The starting design is a 125-residue nanobody directed at a DUF3179 domain-containing protein from Actinomycetes. All structures and binding outcomes described here are computed rather than measured.

The target sequence, which may be one domain of the protein, is: MNDVDRLLAQCSWLAEDISVGGPPEQHRPVKLPGLPAFSRLLSTATTTPVRIDGVGHELLAWGPAAARRGWLCRSPEPDDNGAEVPETLRSVWTATGGIVGHFGEPTSPWWWINCDAVLTREAAGSGVDGVFAAYRWMWTDEGLEVPVKSEDFVVVATEANGNLTLAHRRTGEIIWFAPDHAESGVSVLPGCPEYTLYTFDAAPDLPSWVEAGATQWGS

The starting nanobody is: QVQLVESGGGSVQAGGSLRLSCAASGSISNIFAMGWFRQAPGKEREGVAALVTDDGDTYYANSVKGRFTVSLDNAKNTVYLQMNSLKPEDTALYYCAARQRLELSGGYYTYQRYWGQGTQVTVSA

Here is the predicted structure of the unmutated complex.
């Protein structure tokens, strides 16, 4: 069984056109500033070129056959950017277009397990203003104002249930928009009611959040 | 080519059980996985359960784990979906699917996906 077979057994089968463009190879070396764990993880992967409905991907994989795990990643694109996004995210995009699927699970809890997209340009380009407008009533019903400006944030992860991880465009501060439910290891952002905005107790900014996800996957 | 024919759909009260069958025929060598999808009115088609034919590994959507079981009878080239503890939310058109791996040349290959016609499952409250 090859890694593409493993991915397709676990991920959505709705894609019509799937082709593999070459044999698996060792991933090229990656050195991203401030992201040693993420860089090491990418540098140690086996990579397989895959096109899904005409869109270029790289399937990264780790481990022996009995415990094989992998990420379906969008291909890096050469040409990004005047986008007003955190430097960390721009750095990541030089090495990968972000994660849009996976197979297998690490032995530790993994923050990205329910995410449809992690660190993708598509997510970062999606607007945050409409989402905050739709949920503003949660603050106003409590006599509060939303304590952050939605235009200051970009999406760095989306979850299937509608939860969003957001990074501040300038500072890289991470907040989690979770109207659906709360988890342990998070705190309600000051000035917010429950089920709105949280911070991750152990990962206050984008570099630490990326490093946590990579460390959890690699453990 | 691969042809998939489902059967076993129907109506049942909540808490009941149904067993869907899907018989595969045609050029069935190199099928690496078979599975079940469903589509409820107004929703996208979603994966329900899959079985990898080479090693028998099974995979389930979180919404059906513990209630549904996928299995394969190799002698009949038939995949089954046993559905227990059915809920009104399980009401959907259920499709059998197969994915066949077609190798083109060293390290280059494509995957062809085949669908059955679908069989309706209706669960009354």
């Amino acid at each position: 069984m090859n890694d593409v077979d493993r991915l397709l057994a676990q991920c959505s089968w709705l894609a019509e056109d799937i082709s593999v463009g070459g044999p698996p190879e060792q991933h090229r070396p990656v050195k991203l500033p401030g992201l040693p764990a993420f860089s090491r993880l990418l540098s140690t992967a086996t990579t397989t070129p895959v096109r899904i409905d005409g869109v270029g991907h790289e399937l990264l994989a780790w481990g022996p056959a009995a415990a094989r795990r992998g990420w379906l990643c969008r291909s890096p694109e050469p040409d990004d950017n005047g986008a007003e996004v955190p430097e960390t995210l721009r750095s990541v995009w030089t090495a990968t277009g972000g994660i849009v699927g996976h197979f297998g699970e690490p032995t530790s809890p993994w923050w990205w397990i329910n995410c449809d997209a992690v660190l993708t340009r598509e997510a970062a380009g999606s607007g945050v203003d409409g989402v905050f407008a739709a949920y503003r009533w949660m603050w106003t019903d409590e006599g509060l104002e939303v304590p952050v400006k939605s235009e200051d944030f970009v999406v760095v992860a989306t979850e299937a249930n509608g939860n969003l991880t957001l990074a501040h465009r300038r500072t890289g501060e991470i907040i989690w928009f979770a109207p659906d439910h709360a988890e342990s290891g998070v705190s309600v952002l000051p000035g917010c009611p429950e089920y709105t905005l949280y911070t991750f107790d152990a990962a206050p900014d984008l570099p630490s959040w990326v490093e946590a996800g990579a460390t959890q996957w690699g453990s | 080519q691969v042809q998939l024919v489902e059967s076993g759909g129907g109506s049942v009260q909540a808490g009941g059980s149904l067993r869907l069958s899907c018989a595969a025929s045609g050029s069935i060598s190199n099928i690496f996985a078979m599975g079940w999808f469903r589509q409820a009115p107004g929703k996208e088609r979603e994966g329900v359960a899959a079985l990898v034919t080479d090693d028998g590994d099974t995979y389930y959507a979180n919404s059906v784990k513990g209630r549904f079981t996928v299995s394969l009878d190799n002698a009949k080239n038939t995949v089954y979906l046993q559905m227990n503890s059915l809920k009104p939310e399980d009401t959907a058109l259920y499709y059998c699917a197969a994915r066949q791996r077609l190798e083109l040349s060293g390290g280059y290959y494509t995957y062809q996906r085949y669908w059955g016609q679908g069989t309706q499952v209706t669960v009354s409250a």

Residues are numbered sequentially along each chain, not by an antibody scheme. The nanobody sits near the target's N terminus, on a helix, a loop and a short strand. Its CDR3 runs alongside the strand, where binder Y109 and Y111 form backbone hydrogen bonds with target V20 and I18, respectively, and binder Y108 rests on target G21 and G22. At the helix, binder R101 forms a salt bridge with target D5, while binder F32 and Y111 lie against target L8. In the intervening loop, target W13 meets binder F37, A50 and A97, and binder R99 and R113 hydrogen-bond to the backbone. Each candidate is made from, and compared with, the best design so far, called the parent.

R99I/R113M seems to enhance predicted affinity. Both CDR3 arginines give up their hydrogen bonds to the target loop, and the salt bridge from position 113 to target E16 goes too. The new I99 leans on target L8, while M113 only grazes target A15. Burying charged groups costs energy that these bonds may not have repaid, although neither replacement is tested alone. This candidate becomes the parent.

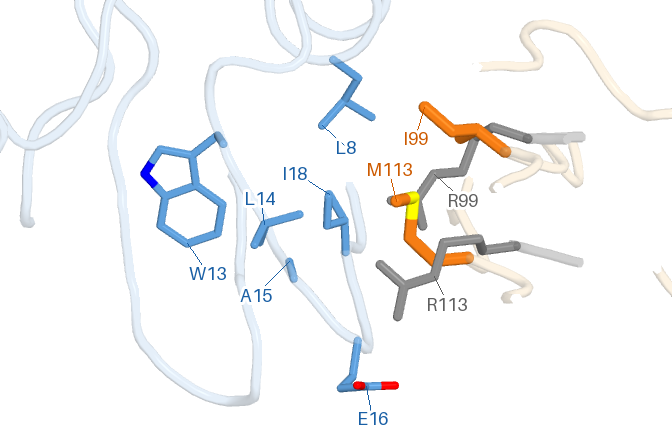
R99I and R113M are shown near target L8 and W13 through E16, with old side chains in gray, new ones in orange and target residues in blue. The close-ups each come from a single predicted structure, whose polar contacts are dashed; only those that persist from model to model count as bonds in the text.

In the Y109A/Q112K variant, the binder's modelled hold on the target is stronger. Alanine loses the tyrosine's hydrogen bond to target N2 but keeps both backbone pairing and packing with target V20, which binder Y111 now also touches. The new K112 lies at the fringe of the acidic target residues E16 and D17, and binder M113 gains a backbone hydrogen bond with E16. A closer fit along the strand and a favorable charge could both contribute. The pair is carried forward.

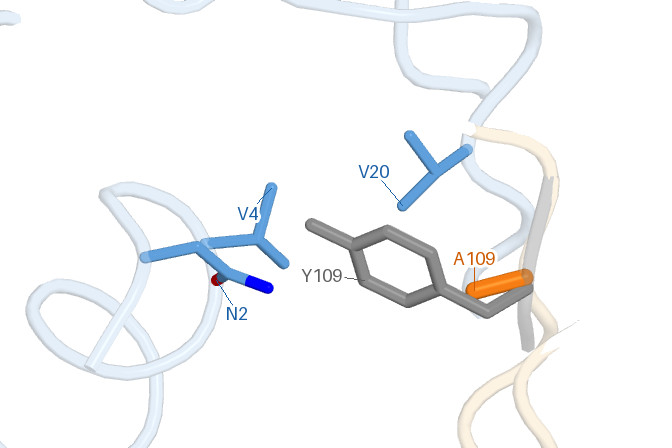
Y109A is shown with target N2, V4 and V20.

The computed annotation for R101N/Y108P is strongly affinity-reducing. In the parent, R101 pairs with target D5, and Y108 hydrogen-bonds to the backbone of target G21. The candidate cannot be placed reliably on the target, so its contacts are unknown. Asparagine lacks arginine's charge and proline restricts the backbone, and either could unsettle CDR3. The parent stays.

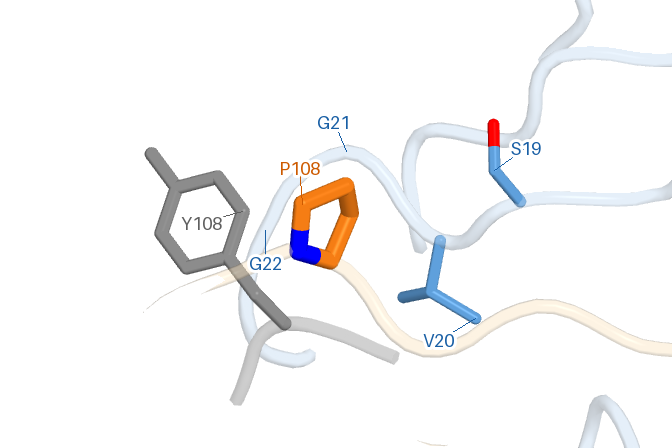
Y108P is shown beside target S19 through G22.

On this prediction, I99L/R101A/A109G/Y111L would make binding much weaker. No dependable bound arrangement emerges, and the candidate is dropped. The parent's Y111 hydrogen-bonds to target N2 and D5 and nestles among target V4, L8, I18 and V20, a double role that leucine, with no ring or hydroxyl, is unlikely to fill. Losing the charge at binder position 101 or loosening the backbone at 109 may matter as well.

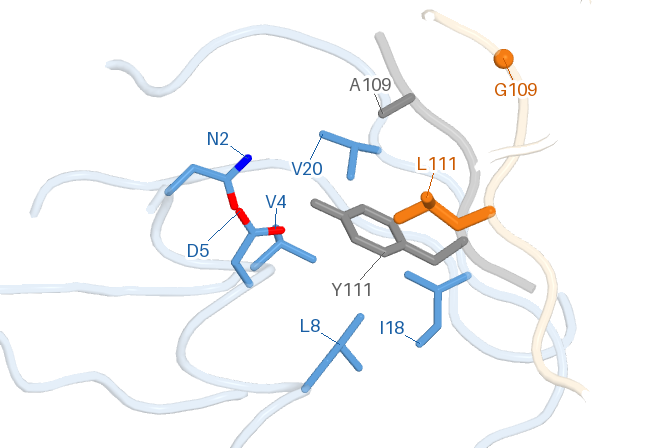
Y111L and A109G are laid onto the parent's pose, among target N2, V4, D5, L8, I18 and V20.

The predicted verdict on I99R/M113R is reduced binding. The restored arginines again hydrogen-bond to the target loop, and R113 recovers its salt bridge with target E16, but the backbone bond that M113 made with E16 disappears. More polar contacts need not mean a better interface, perhaps because each charged group must first shed water. The parent keeps I99 and M113.

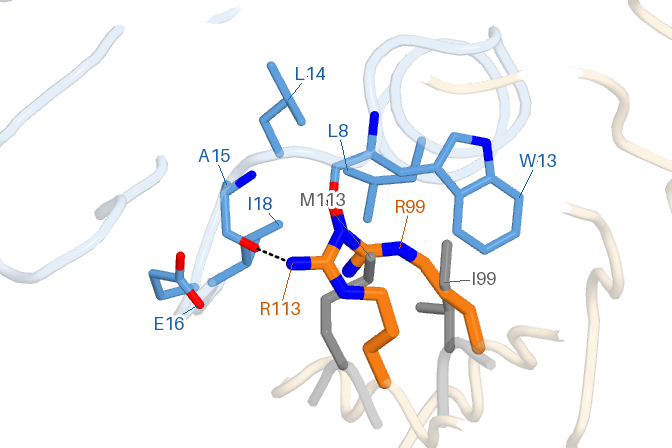
I99R and M113R are shown with target L8 and W13 through E16.

Basically, Y108S/A109S pushes predicted binding downward. Serine at 108 only brushes target G21 and G22, where tyrosine provided packing and a hydrogen bond. Serine at 109 retains the backbone bond to target V20 but no longer nestles against it. Glycines expose flat stretches of backbone that a large side chain can cover, and valine offers a nonpolar surface, so small polar residues seem a poor match for both. Neither replacement is kept.

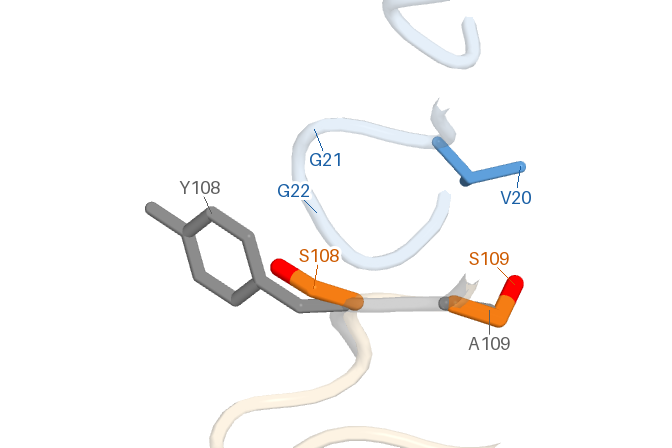
Y108S and A109S are shown against target V20, G21 and G22.

I99L seems to diminish predicted affinity. Leucine touches target L8 just as isoleucine does, but binder M113 loses its backbone bond with target E16, while binder Y111 gains packing against target D5. Moving a side chain's branch point may be enough to disturb the neighboring backbone, even when the chemistry is almost identical. The parent is unchanged.

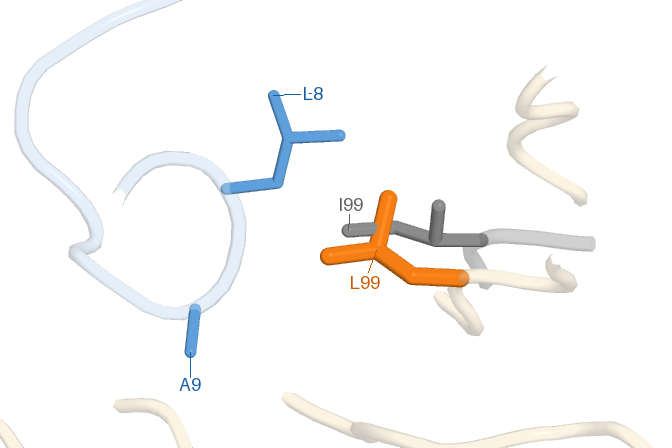
I99L is shown next to target L8 and A9.

In the Y59W/R101N/G107N/A109V variant, the binder's computed hold on the target is far weaker. In CDR2, W59 gains a hydrogen bond to the backbone of target Q10 but leaves target A9, and in CDR3, N107 reaches target P23. However, N101 loses the salt bridge to target D5, and neither V109 nor binder Y111 rests on target V20 any longer. Gains at the edges apparently cannot offset losses at the center, and the candidate is set aside.

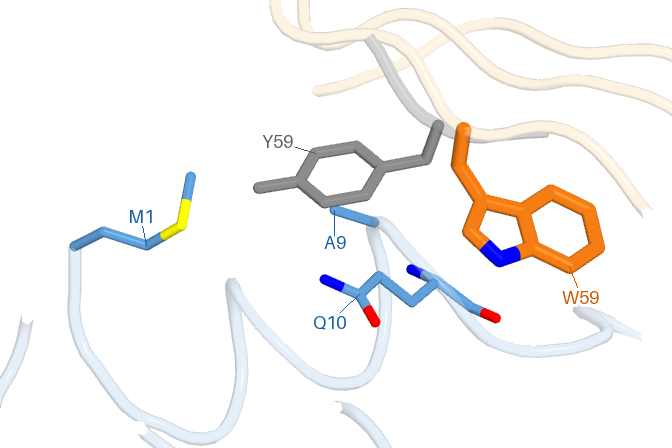
Y59W is shown with target M1, A9 and Q10.

The predicted annotation for Y108G/M113R is affinity-reducing. Glycine has no side chain to cover target G21 and G22, and the hydrogen bond to G21 is lost. R113 engages target W13 in place of the backbone pairing with target E16, while binder framework residues F37 and R45 lose touch with target L14. Either end of the interface could account for the decline, and the parent stands.

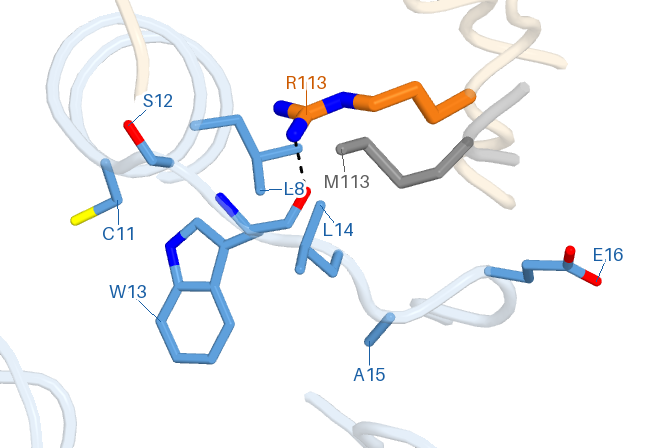
M113R is shown beside target L8 and the stretch from C11 to E16.

On this prediction, F32G/Y59F/A109P/K112R would make binding far weaker. With no trustworthy pose for the candidate, only the parent's contacts offer clues. Proline at 109 has no amide hydrogen to donate, which could break the backbone pairing with target V20. Glycine at 32 also removes the CDR1 ring that covers target D5 and L8. The milder replacements cannot be judged separately, and all four are discarded.

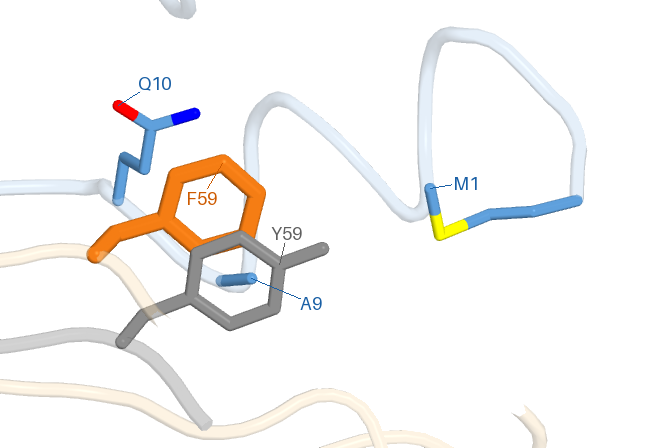
Y59F is shown near target M1, A9 and Q10.

The computed verdict on A109V is reduced binding. The backbone bond with target V20 survives, but both position 109 and binder Y111 lose their packing against that residue, and binder Y108 loses its hydrogen bond to target G21. Valine branches right next to the backbone and may prevent the close approach that alanine allows, despite being more hydrophobic. A109 stays.

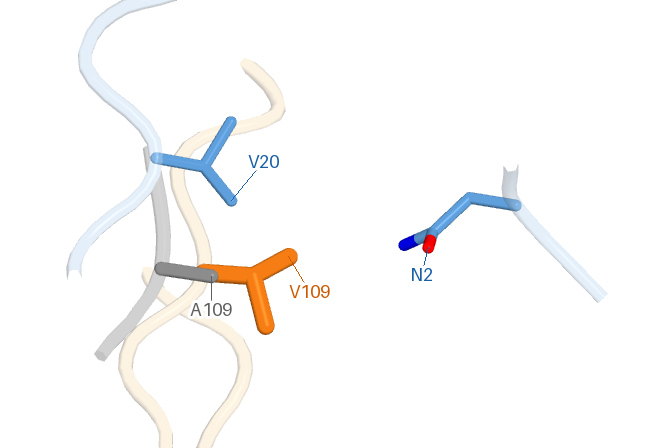
A109V is shown with target N2 and V20.

Basically, F32L/I99R/E103D/Y108R pushes modelled binding upward. The pose shifts, and R99 keeps the contact with target L8 while adding hydrogen bonds to the backbone of target L14 and E16. Binder F37 moves from target L14 to A15, where binder W115 joins it, and binder M113 exchanges its backbone bond with target E16 for one to D17. Meanwhile, L32 only skims target D5, R108 lies on target G21 without the former hydrogen bond, and position 103 still makes no lasting contact. Arginine at 99 may suit the loop better with methionine at 113 than with a second arginine there, but the gain belongs to the set. This candidate becomes the parent.

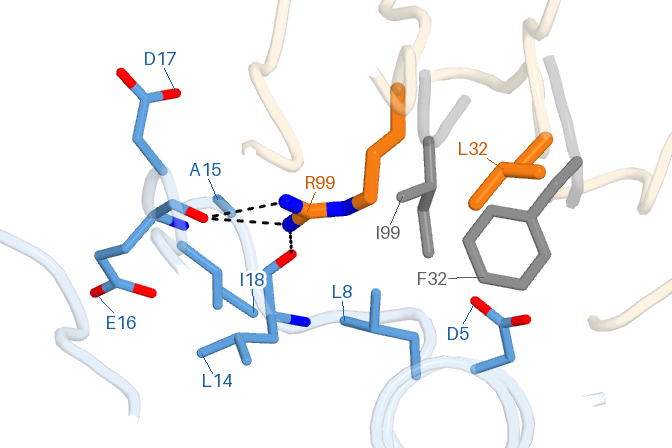
I99R and F32L are shown with target D5, L8 and L14 through I18.

Y59K seems to enhance predicted affinity. In the shifted parent, Y59 makes only glancing contact with target A9, S12 and W13. Lysine settles against W13, and binder A50 regains its contact with the same tryptophan. A flexible hydrocarbon chain can lie along an indole ring, and its positive tip may be attracted to the ring's electrons. K59 is carried forward.

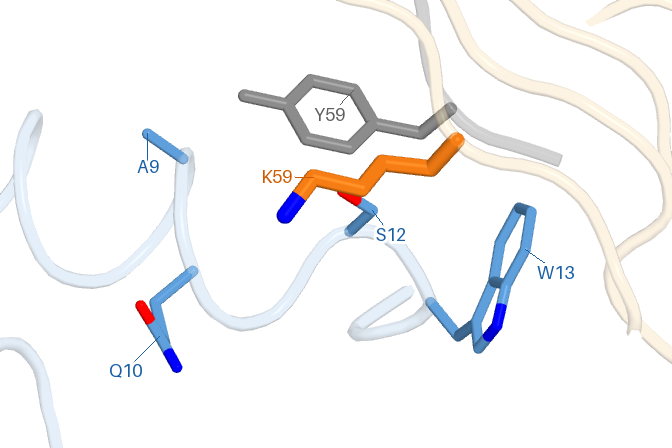
Y59K is shown among target A9, Q10, S12 and W13.

In the R101L/Y111T variant, the binder's hold on the target is expected to be much weaker. Its placement is too uncertain for contacts to be read. Leucine cannot reproduce R101's salt bridge with target D5, and threonine is probably too short to span target V4, L8 and V20 or reach target N2 and D5 as Y111 does. The parent retains both residues.

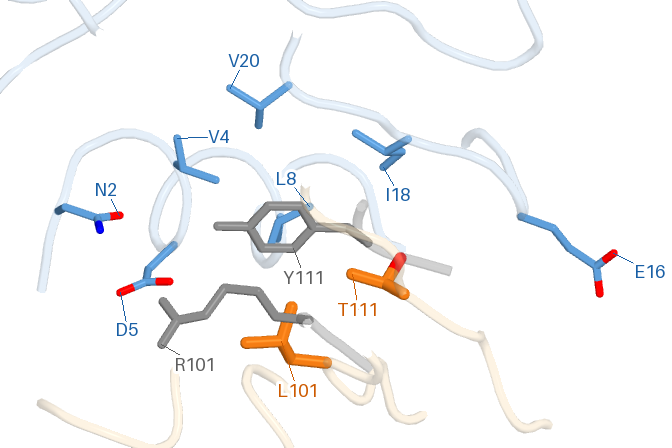
Y111T and R101L are shown with target N2, V4, D5, L8, I18 and V20.

The modelled annotation for R99L is strongly affinity-reducing. Leucine still meets target L8 but cannot make arginine's hydrogen bonds to target L14 and E16. Binder F37 and M113 also come away from target A15, and M113 loses its bond to target D17. This single replacement suggests that, in the shifted pose, arginine's polar head holds the target loop where other binder residues can reach it. R99 is retained.

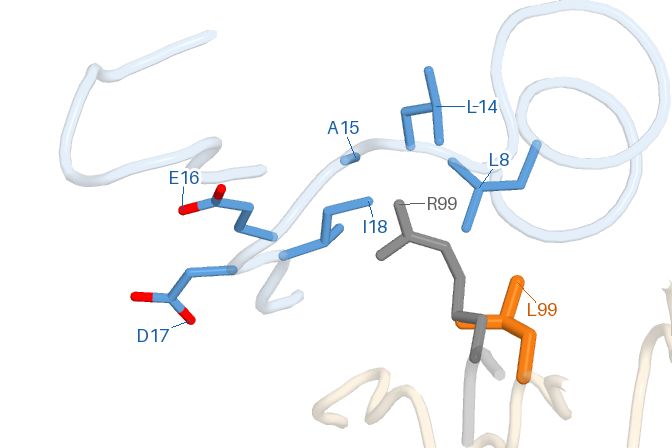
R99L is shown beside target L8 and L14 through I18.

The best design overall is therefore the parent established by Y59K, which is predicted to bind far better than the start and has a confidently modelled interface. It carries F32L/Y59K/E103D/Y108R/Y109A/Q112K/R113M, with position 99 back at its original arginine.

Its sequence is: QVQLVESGGGSVQAGGSLRLSCAASGSISNILAMGWFRQAPGKEREGVAALVTDDGDTKYANSVKGRFTVSLDNAKNTVYLQMNSLKPEDTALYYCAARQRLDLSGGRATYKMYWGQGTQVTVSA

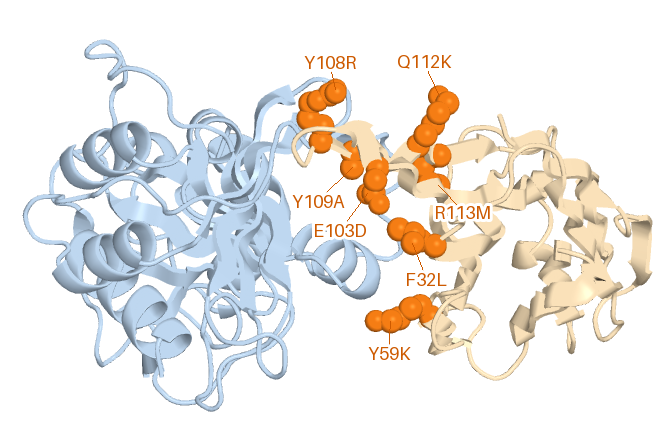
The whole final complex is shown with the target in pale blue, the binder in pale orange and the side chains that differ from the start as orange spheres.

For this target, the predictions favor a CDR3 that pairs its backbone with target I18 and V20 while gripping the adjacent helix. That means a compact alanine at binder position 109, a tyrosine at 111 to combine nonpolar packing with hydrogen bonds, and an arginine at 101 facing target D5. Every candidate that replaces R101 or Y111 fares far worse, although each carries more than one replacement. Binder position 108 appears to need a side chain large enough to cover target G21, such as tyrosine or arginine.

Along the target loop, the favored arrangement has binder R99 bonding to the backbone, binder M113, F37 and W115 gathered around target A15, and binder K112 paired with target D17. Target W13 is met by a lysine at binder position 59, together with binder F37 and A50. The predictions argue against leucine at binder position 99 and valine at 109. On the less direct evidence of combined replacements, they also discourage arginine at 113 and serine, glycine or proline at 108 and 109.